# Side-chain changes in a nanobody designed against a DUF6892 protein

The starting design is a 121-residue nanobody (VHH) directed at a DUF6892 domain-containing protein from Pseudomonadota, possibly one domain of the full protein. All structures and binding outcomes here are computed, and none has been checked by experiment. Residues are numbered sequentially along each chain, not by an antibody scheme.

Target: MNDNLKLLVLGWLYLEDEMIKSQLDNIHAMGFQDLIYGDNKKYAWFACIPEVRERILAIEISDKQLARVDYLSGECCDTHSMIMPNWDGTGDEFDLESFEGIEKLTNLKCLELLQLEKVIDGHKLLEMQLTEINSCEGLSDAIVIELERRGVVFS

Starting design: EVQLVESGGGLVQAGGSLRLSCAASGRTSSIKWMGWFRQAPGKERTFVARIEVRSGWTYYADSVKGRFTISRDNAKNTVYLQMNSLKPEDTAIYYCAAQVFEEGGSFAEYWGQGTQVTVSS

In silico complex, binder last:
Amino acid sequence: MNDNLKLLVLGWLYLEDEMIKSQLDNIHAMGFQDLIYGDNKKYAWFACIPEVRERILAIEISDKQLARVDYLSGECCDTHSMIMPNWDGTGDEFDLESFEGIEKLTNLKCLELLQLEKVIDGHKLLEMQLTEINSCEGLSDAIVIELERRGVVFS
Amino acid sequence: EVQLVESGGGLVQAGGSLRLSCAASGRTSSIKWMGWFRQAPGKERTFVARIEVRSGWTYYADSVKGRFTISRDNAKNTVYLQMNSLKPEDTAIYYCAAQVFEEGGSFAEYWGQGTQVTVSS
């Protein structure tokens, strides 16, 4: 699964899955935010914390957990907040680069508030059972036209 | 648009306690975090504490860890800063701040007017 896709999946499961919530809460409890806020800070105010990103991406997601994902949103994603606590939304650190592994989200219906300019394999969405794509940017016109022809609602 | 109103500032002796409150109104459903910054006379505004709305995760500056506690009342859209073991160095204007998710994938920051905290020796 593409790393930035996995971060969105884990961000959604934080709300829906007690095991994922517990693992993310445990990573937060390690206190890596002190590398930005502490007296011996290692990283700049707006920086990503690589130690947090690495630990989050090491979380394993079961097929049962993946089947619970019916929606992906860029809005207020908790994994993004852990990795980049002061992110102001202006960078591209969390922009999707690939839909690799999206086919494992067998119940995925909606994409929302995503920056898709960097996605090289947008055609993979044609293999999904999407019903809505809301406020997403950067998907090619050809892919948008075909998804609409198949009945996907864009807003 | 989010409006933030601080209260609870005042004069307190060293070693004492104060509790600051910040009530949010307006478009509060998209608030990502709420928090506190402070500005001592002649100095730049500095981070104190913040709380993430969805996760409840808290963040503190080293200078206040163990003495200050941030918490949130979800029903009232209000954040609190419990300040214990106050020192003269904590004397500042305390500003409430919020980061709000905007359409188009960016964030905006909103600020209160500030409340004065004075710690006498």

The nanobody's CDR2 lies across a partly helical surface. Its W57 rests against target Y14, H28, D78 and M82, its Y59 against H28, Q33, Y37 and P85, and its R54 forms a salt bridge with D78. In CDR1, K32 hydrogen-bonds to target S81. CDR3 reaches the target's loops, placing F101 against E75 and L113, and F107 against W87, D88 and G89. The framework adds F37 and F47 near target W45, and a salt bridge from K65 to target D34.

Each mutant is compared with the parent sequence, meaning the best design up to that point. All changes are in the binder.

## 1. K32F + E103R

With K32F + E103R, the modelled interaction gets much stronger. F32 gives up the lysine's hydrogen bond to target S81 but covers C77, D78 and S81. E103 had no lasting contact, whereas R103 lies against target S135 and E137 and hydrogen-bonds to the backbone of S155. Replacing a negative charge with a positive one plausibly suits this acidic target, though the effects of the two changes cannot be separated. Both are carried forward.

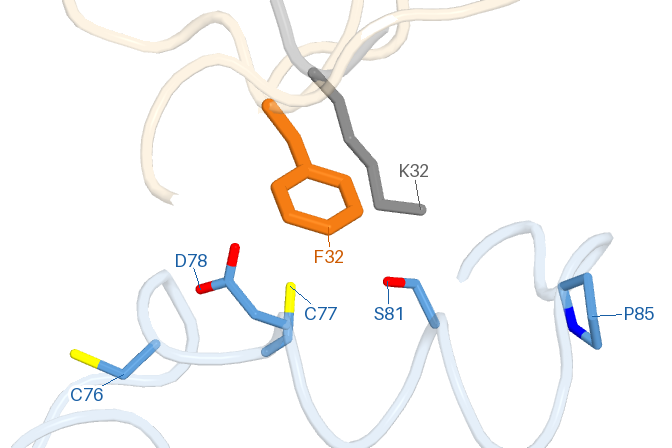
K32F beside target C77, D78 and S81, with the old side chain gray, the new one orange and target residues blue. Throughout, dashed lines are the polar contacts of just the one model drawn; the text follows the consensus of the predictions, so the two can differ.

## 2. R54Y + G105D + F107L

R54Y + G105D + F107L greatly weakens the modelled interaction, and the mutant cannot be placed reliably. In the parent sequence, R54 pairs with target D78 and hydrogen-bonds to the G11 backbone, G105 bonds backbone to backbone with target L113, and F107 covers the W87–G89 loop. The lost positive charge, the added acid or the smaller side chain at 107 could each be responsible.

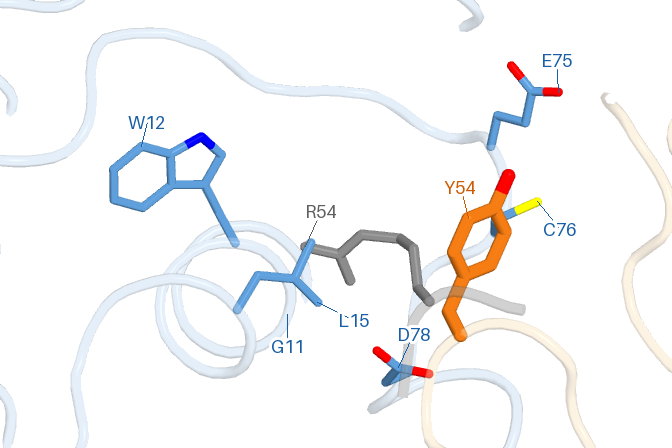
R54Y with target G11, L15, C76 and D78.

## 3. Y59N + F107W

For Y59N + F107W, the modelled interaction is far weaker, with no trustworthy arrangement of the complex. Asparagine is probably too short and polar to replace Y59 against target H28, Q33 and Y37. Tryptophan keeps position 107 aromatic but may be too bulky beside the target's W87 loop.

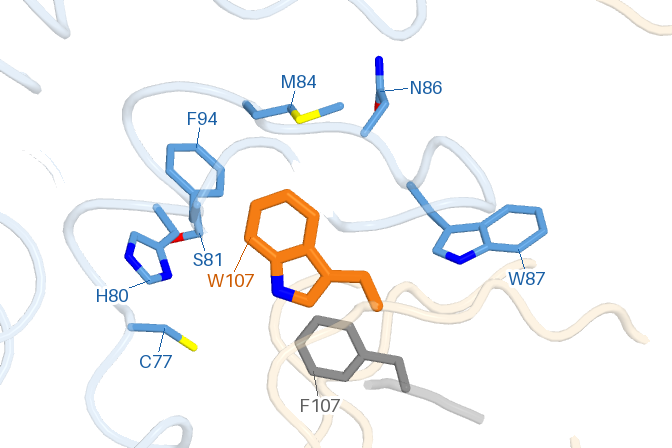
F107W near target C77, N86 and W87.

## 4. Y59W + G104S

The Y59W + G104S mutant has a weaker modelled interaction. W59 retains the tyrosine's contacts and adds target M82. G104 made backbone hydrogen bonds with target Q115 and S135, while S104 bonds only to Q115, and binder S55 loses a hydrogen bond to target D78. Glycine may allow a loop shape that serine disfavors, although the larger ring at 59 could also disturb CDR2.

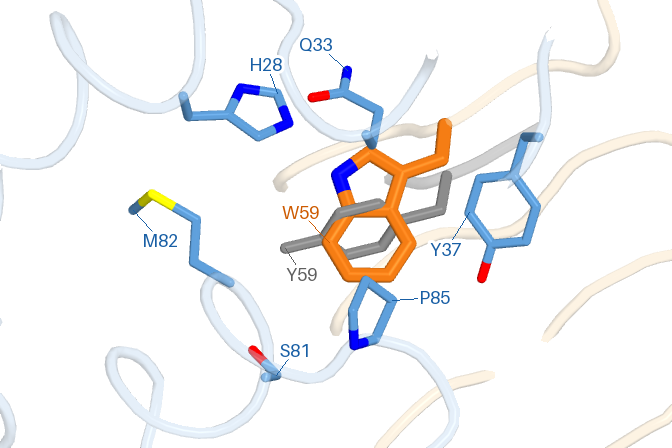
Y59W among target H28, Q33, Y37 and M82.

## 5. E52L + Q99L + E109T

E52L + Q99L + E109T makes the modelled interaction stronger. E52 hydrogen-bonded to target S81 but held its negative charge near D78. Leucine fits against both residues, presumably relieving that repulsion. L99 settles against target D88, which glutamine only grazed, and position 109 has no persistent contact before or after. The gain comes despite CDR3 losing backbone hydrogen bonds to target L113 and Q115. All three changes enter the parent sequence.

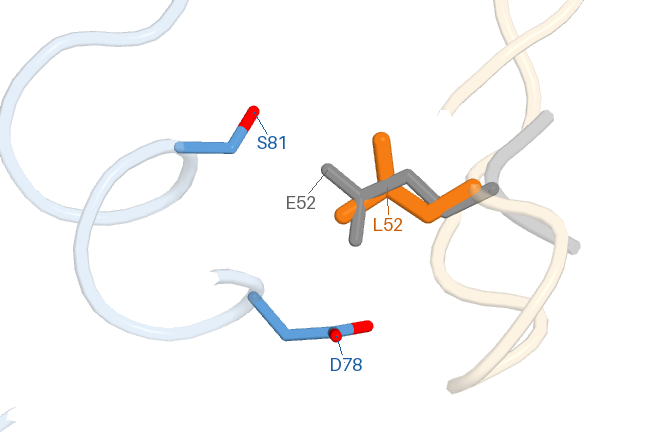
E52L next to target D78 and S81.

## 6. S29R + G105D

After S29R + G105D, the modelled interaction weakens sharply. S29 only brushed target E75, and G105 skimmed L113–Q115 and S135. Neither replacement keeps a stable contact, and binder S55 and W57 lose hydrogen bonds to target D78 and Y14, respectively. Such light original contacts explain little, but replacing a flexible glycine may reshape CDR3.

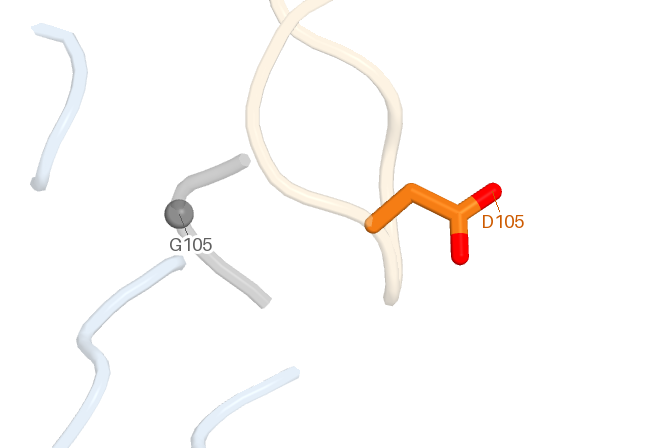
G105D, with the old binder laid onto the new pose and no target residue close enough to draw.

## 7. F32A + R103T

F32A + R103T leaves the modelled interaction about unchanged. A32 only grazes target C77, where F32 covered C77, D78, S81 and W87. T103 gives up the arginine's hydrogen bonds to target S135 and S155. The contacts do not explain this tolerance, but the result suggests that the first mutant owed part of its gain to removing K32 or E103. The parent sequence keeps F32 and R103.

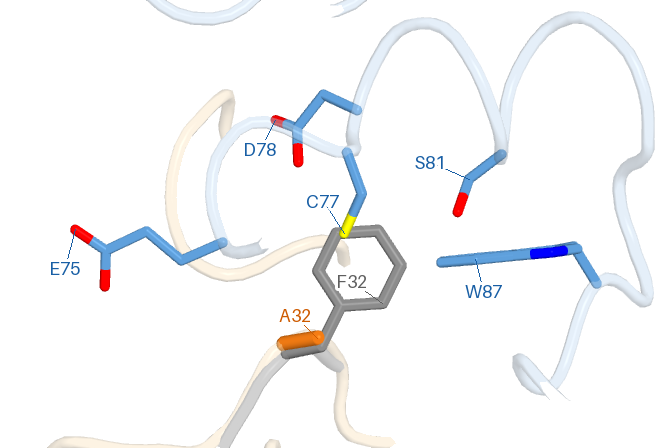
F32A with target C77, D78, S81 and W87.

## 8. L99F + R103G

L99F + R103G yields a much weaker modelled interaction and no dependable pose. Phenylalanine may crowd the place L99 occupies against target D88. Glycine removes the side chain that R103 lays against target S135, but since threonine was tolerated in the preceding mutant, added loop flexibility seems a likelier problem than lost arginine contacts.

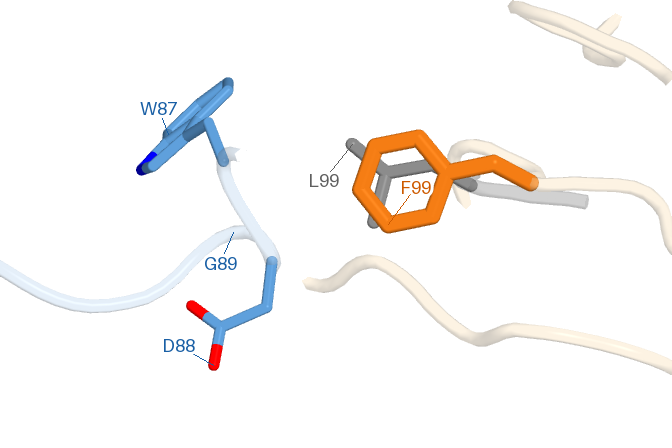
L99F beside target W87, D88 and G89.

## 9. S29E + S55D + W57F

The modelled interaction becomes far weaker with S29E + S55D + W57F, and the binder's position is uncertain. S55 hydrogen-bonds to target D78, so aspartate would put an acid against an acid, as might E29 near target E75. Phenylalanine also lacks the ring NH of W57, a residue that hydrogen-bonds to target Y14 and D25 in the parent sequence.

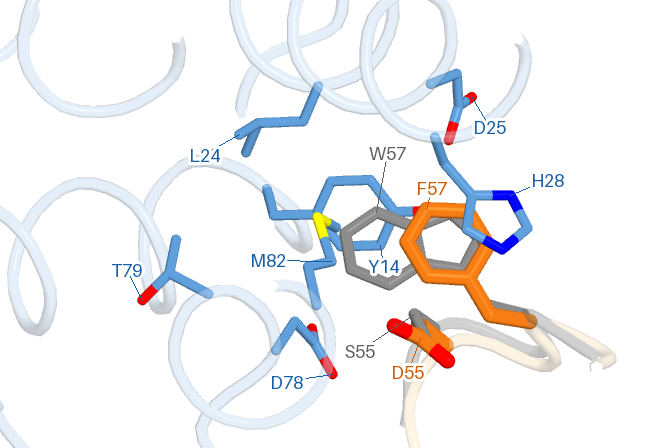
W57F and S55D near target Y14, D25, H28 and D78.

## 10. F101D + R103T + F107L

Under F101D + R103T + F107L, the modelled interaction falls off steeply, leaving no convincing complex. F101 lies against target G74, E75 and C77, where aspartate would probably be repelled by E75. Leucine offers less surface than F107 to target C77 and the W87 loop. R103T, tolerated earlier, is the least likely cause.

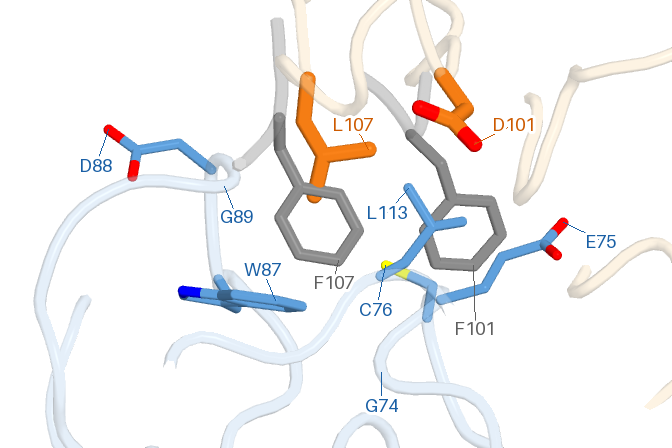
F107L and F101D with target G74, E75, W87, D88 and G89.

## 11. W57S + Y59Q

W57S + Y59Q weakens the modelled interaction greatly, and no reliable binding geometry emerges. W57 spans target Y14, L24, H28, D78 and M82, while Y59 adjoins H28 and Q33. Smaller polar side chains can still hydrogen-bond, but they probably leave much of this helical surface uncovered.

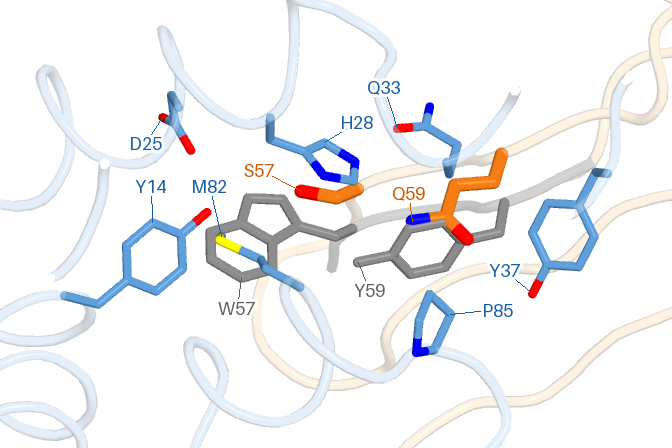
W57S and Y59Q facing target Y14, H28, Q33 and M82.

## 12. S55L + G104P

With S55L + G104P, the modelled interaction is much weaker. L55 still touches target Y14 and D78 but loses the serine's hydrogen bonds to D78. P104 contacts target L113–Q115 and E137, yet the backbone bond to S135 disappears, consistent with proline having no backbone NH. The added nonpolar contact apparently does not make up for the lost bonds.

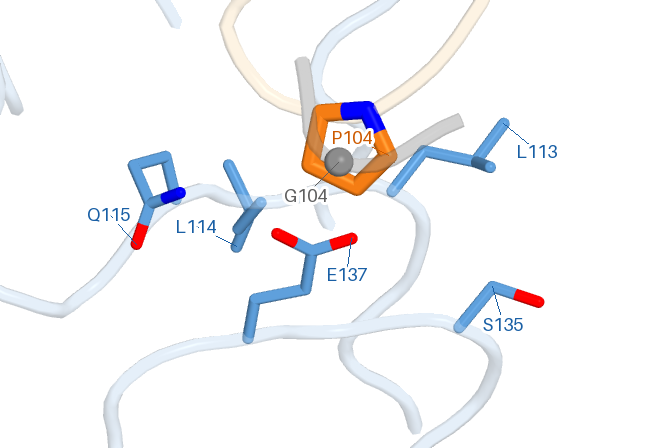
G104P against target L113, Q115, S135 and E137.

## 13. W57N + Y59T

W57N + Y59T gives a far weaker modelled interaction, without a credible placement on the target. Both rings flanking target H28 again give way to short polar groups. The agreement with mutant 11 suggests that this site needs broad aromatic surfaces, though neither mutant separates the two positions.

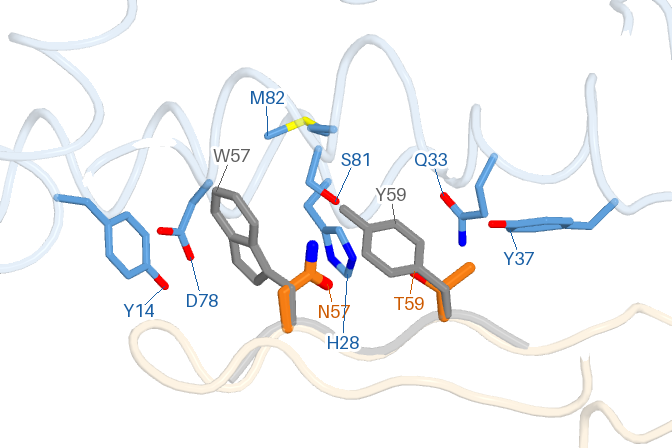
W57N and Y59T near target Y14, H28, Q33 and M82, with the mutant laid onto the earlier design's pose.

## 14. G105S + F107V

For G105S + F107V, the modelled interaction weakens considerably and the pose is unresolved. Valine probably cannot cover target C77 and W87–G89 as F107 does. G105 touches the target only lightly, so any cost of serine may lie in loop conformation.

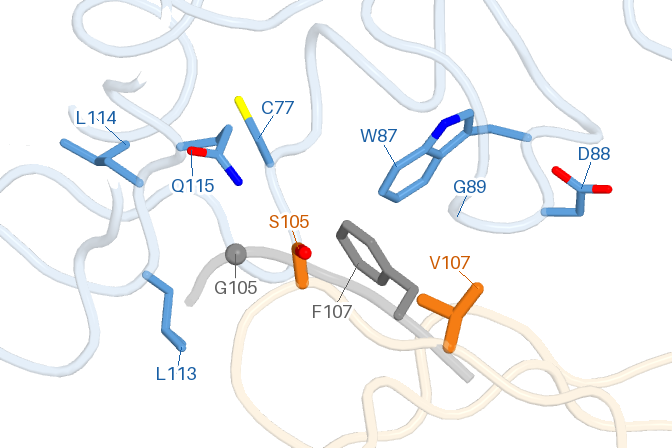
F107V and G105S with target W87–G89 and L113–Q115.

## 15. F32L + F101I

F32L + F101I strengthens the modelled interaction. L32 keeps target C77 and picks up E75, while giving up D78, S81 and W87. I101 keeps target G74 and trades E75 and C77 for L113, a natural nonpolar partner. The smaller side chains may share this region more comfortably than two rings. The contacts explain the gain only partly, since binder R54 also loses its salt bridge to target D78. Both changes are carried forward.

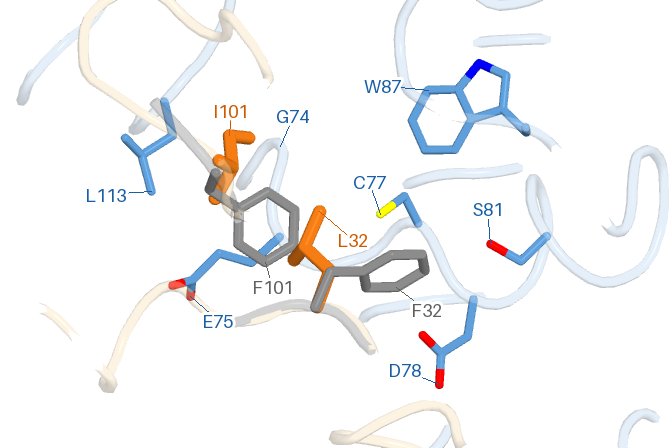
F32L and F101I beside target G74, E75, C77 and L113.

## 16. L52F + L99F + G104D

L52F + L99F + G104D makes the modelled interaction much weaker. D104 loses the glycine's backbone bond to target S135 and brings a negative charge up to E137, a likely source of repulsion. F52 retains target S81 but not D78. F99 adds target W87 to its contact with D88, which does not rescue the combination.

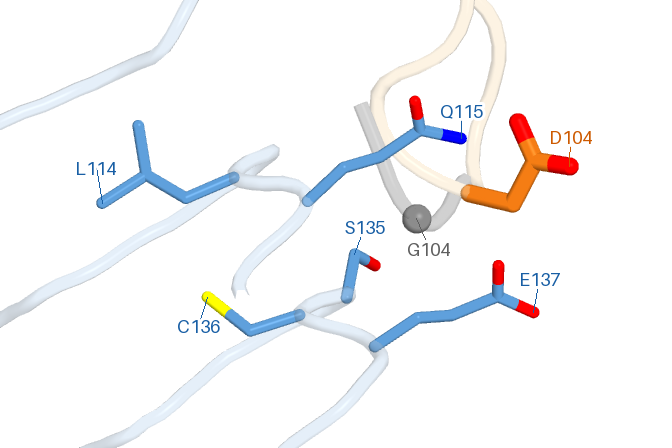
G104D near target Q115, S135 and E137.

## 17. S29D + L32N + L52Y

The modelled interaction gets weaker with S29D + L32N + L52Y. D29, like serine, just brushes target E75, while N32 loses E75 and only grazes C77. Y52 hydrogen-bonds to the backbone of target P85 but leaves D78. Binder S55 also loses its hold on D78, although R54 regains its salt bridge there. As in mutant 16, a ring at 52 may shift CDR2.

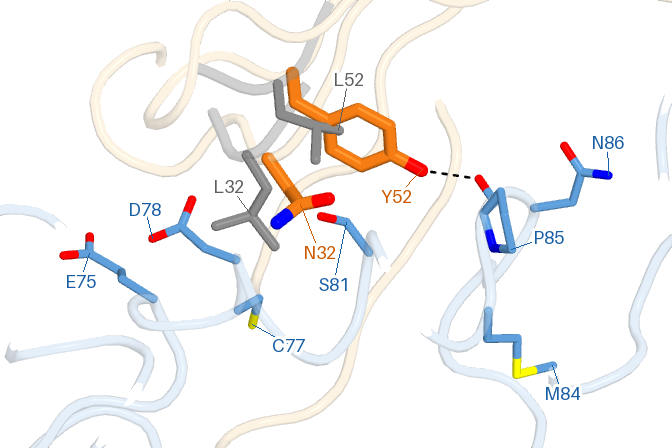
L52Y and L32N with target C77, D78, S81 and P85.

## 18. L52F + R54E + S55D

L52F + R54E + S55D leaves the modelled interaction far weaker, with the binder's placement in doubt. R54 bonds to the target G11 backbone and lies against L15 and C76, while L52 and S55 contact target D78. The mutant puts two acids beside that aspartate, so repulsion and lost hydrogen bonds are plausible causes.

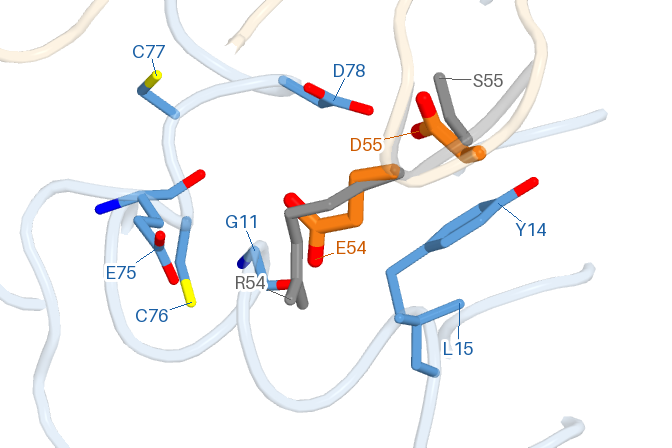
R54E and S55D near target G11, Y14, E75 and D78, with the mutant laid onto the earlier design's pose.

## What the predictions favor

Mutant 15 is the best design overall, with a confidently predicted interface and a modelled interaction much stronger than at the start. It carries K32L + E52L + Q99L + F101I + E103R + E109T.

Final design: EVQLVESGGGLVQAGGSLRLSCAASGRTSSILWMGWFRQAPGKERTFVARILVRSGWTYYADSVKGRFTISRDNAKNTVYLQMNSLKPEDTAIYYCAALVIERGGSFATYWGQGTQVTVSS

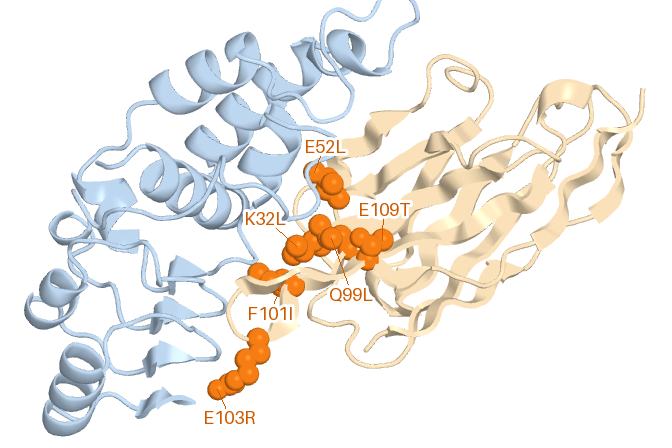
The final complex, with the target pale blue, the binder pale orange and side chains that differ from the start as orange spheres.

Because every mutant combines changes, preferences at single positions are inferences. The predictions favor a CDR2 that carries the interface, with W57 and Y59 covering the target helices around Y14 and H28. Near target D78 they favor leucine at 52, arginine at 54 and a small hydrogen-bonding serine at 55. Framework F47, D62 and K65 also meet the target, but were never varied.

In CDR3, the predictions favor phenylalanine at 107 against the target's W87 loop and glycines at 104 and 105. Medium aliphatic side chains suit binder positions 32, 99 and 101. Arginine at 103 makes hydrogen bonds but appears dispensable, as do the ring contacts at 32.

The main things to avoid are acidic side chains facing target E75, D78 or E137, aromatic rings at binder positions 52 and 99, and replacement of the CDR3 glycines or of W57, Y59 and F107, even by other aromatics.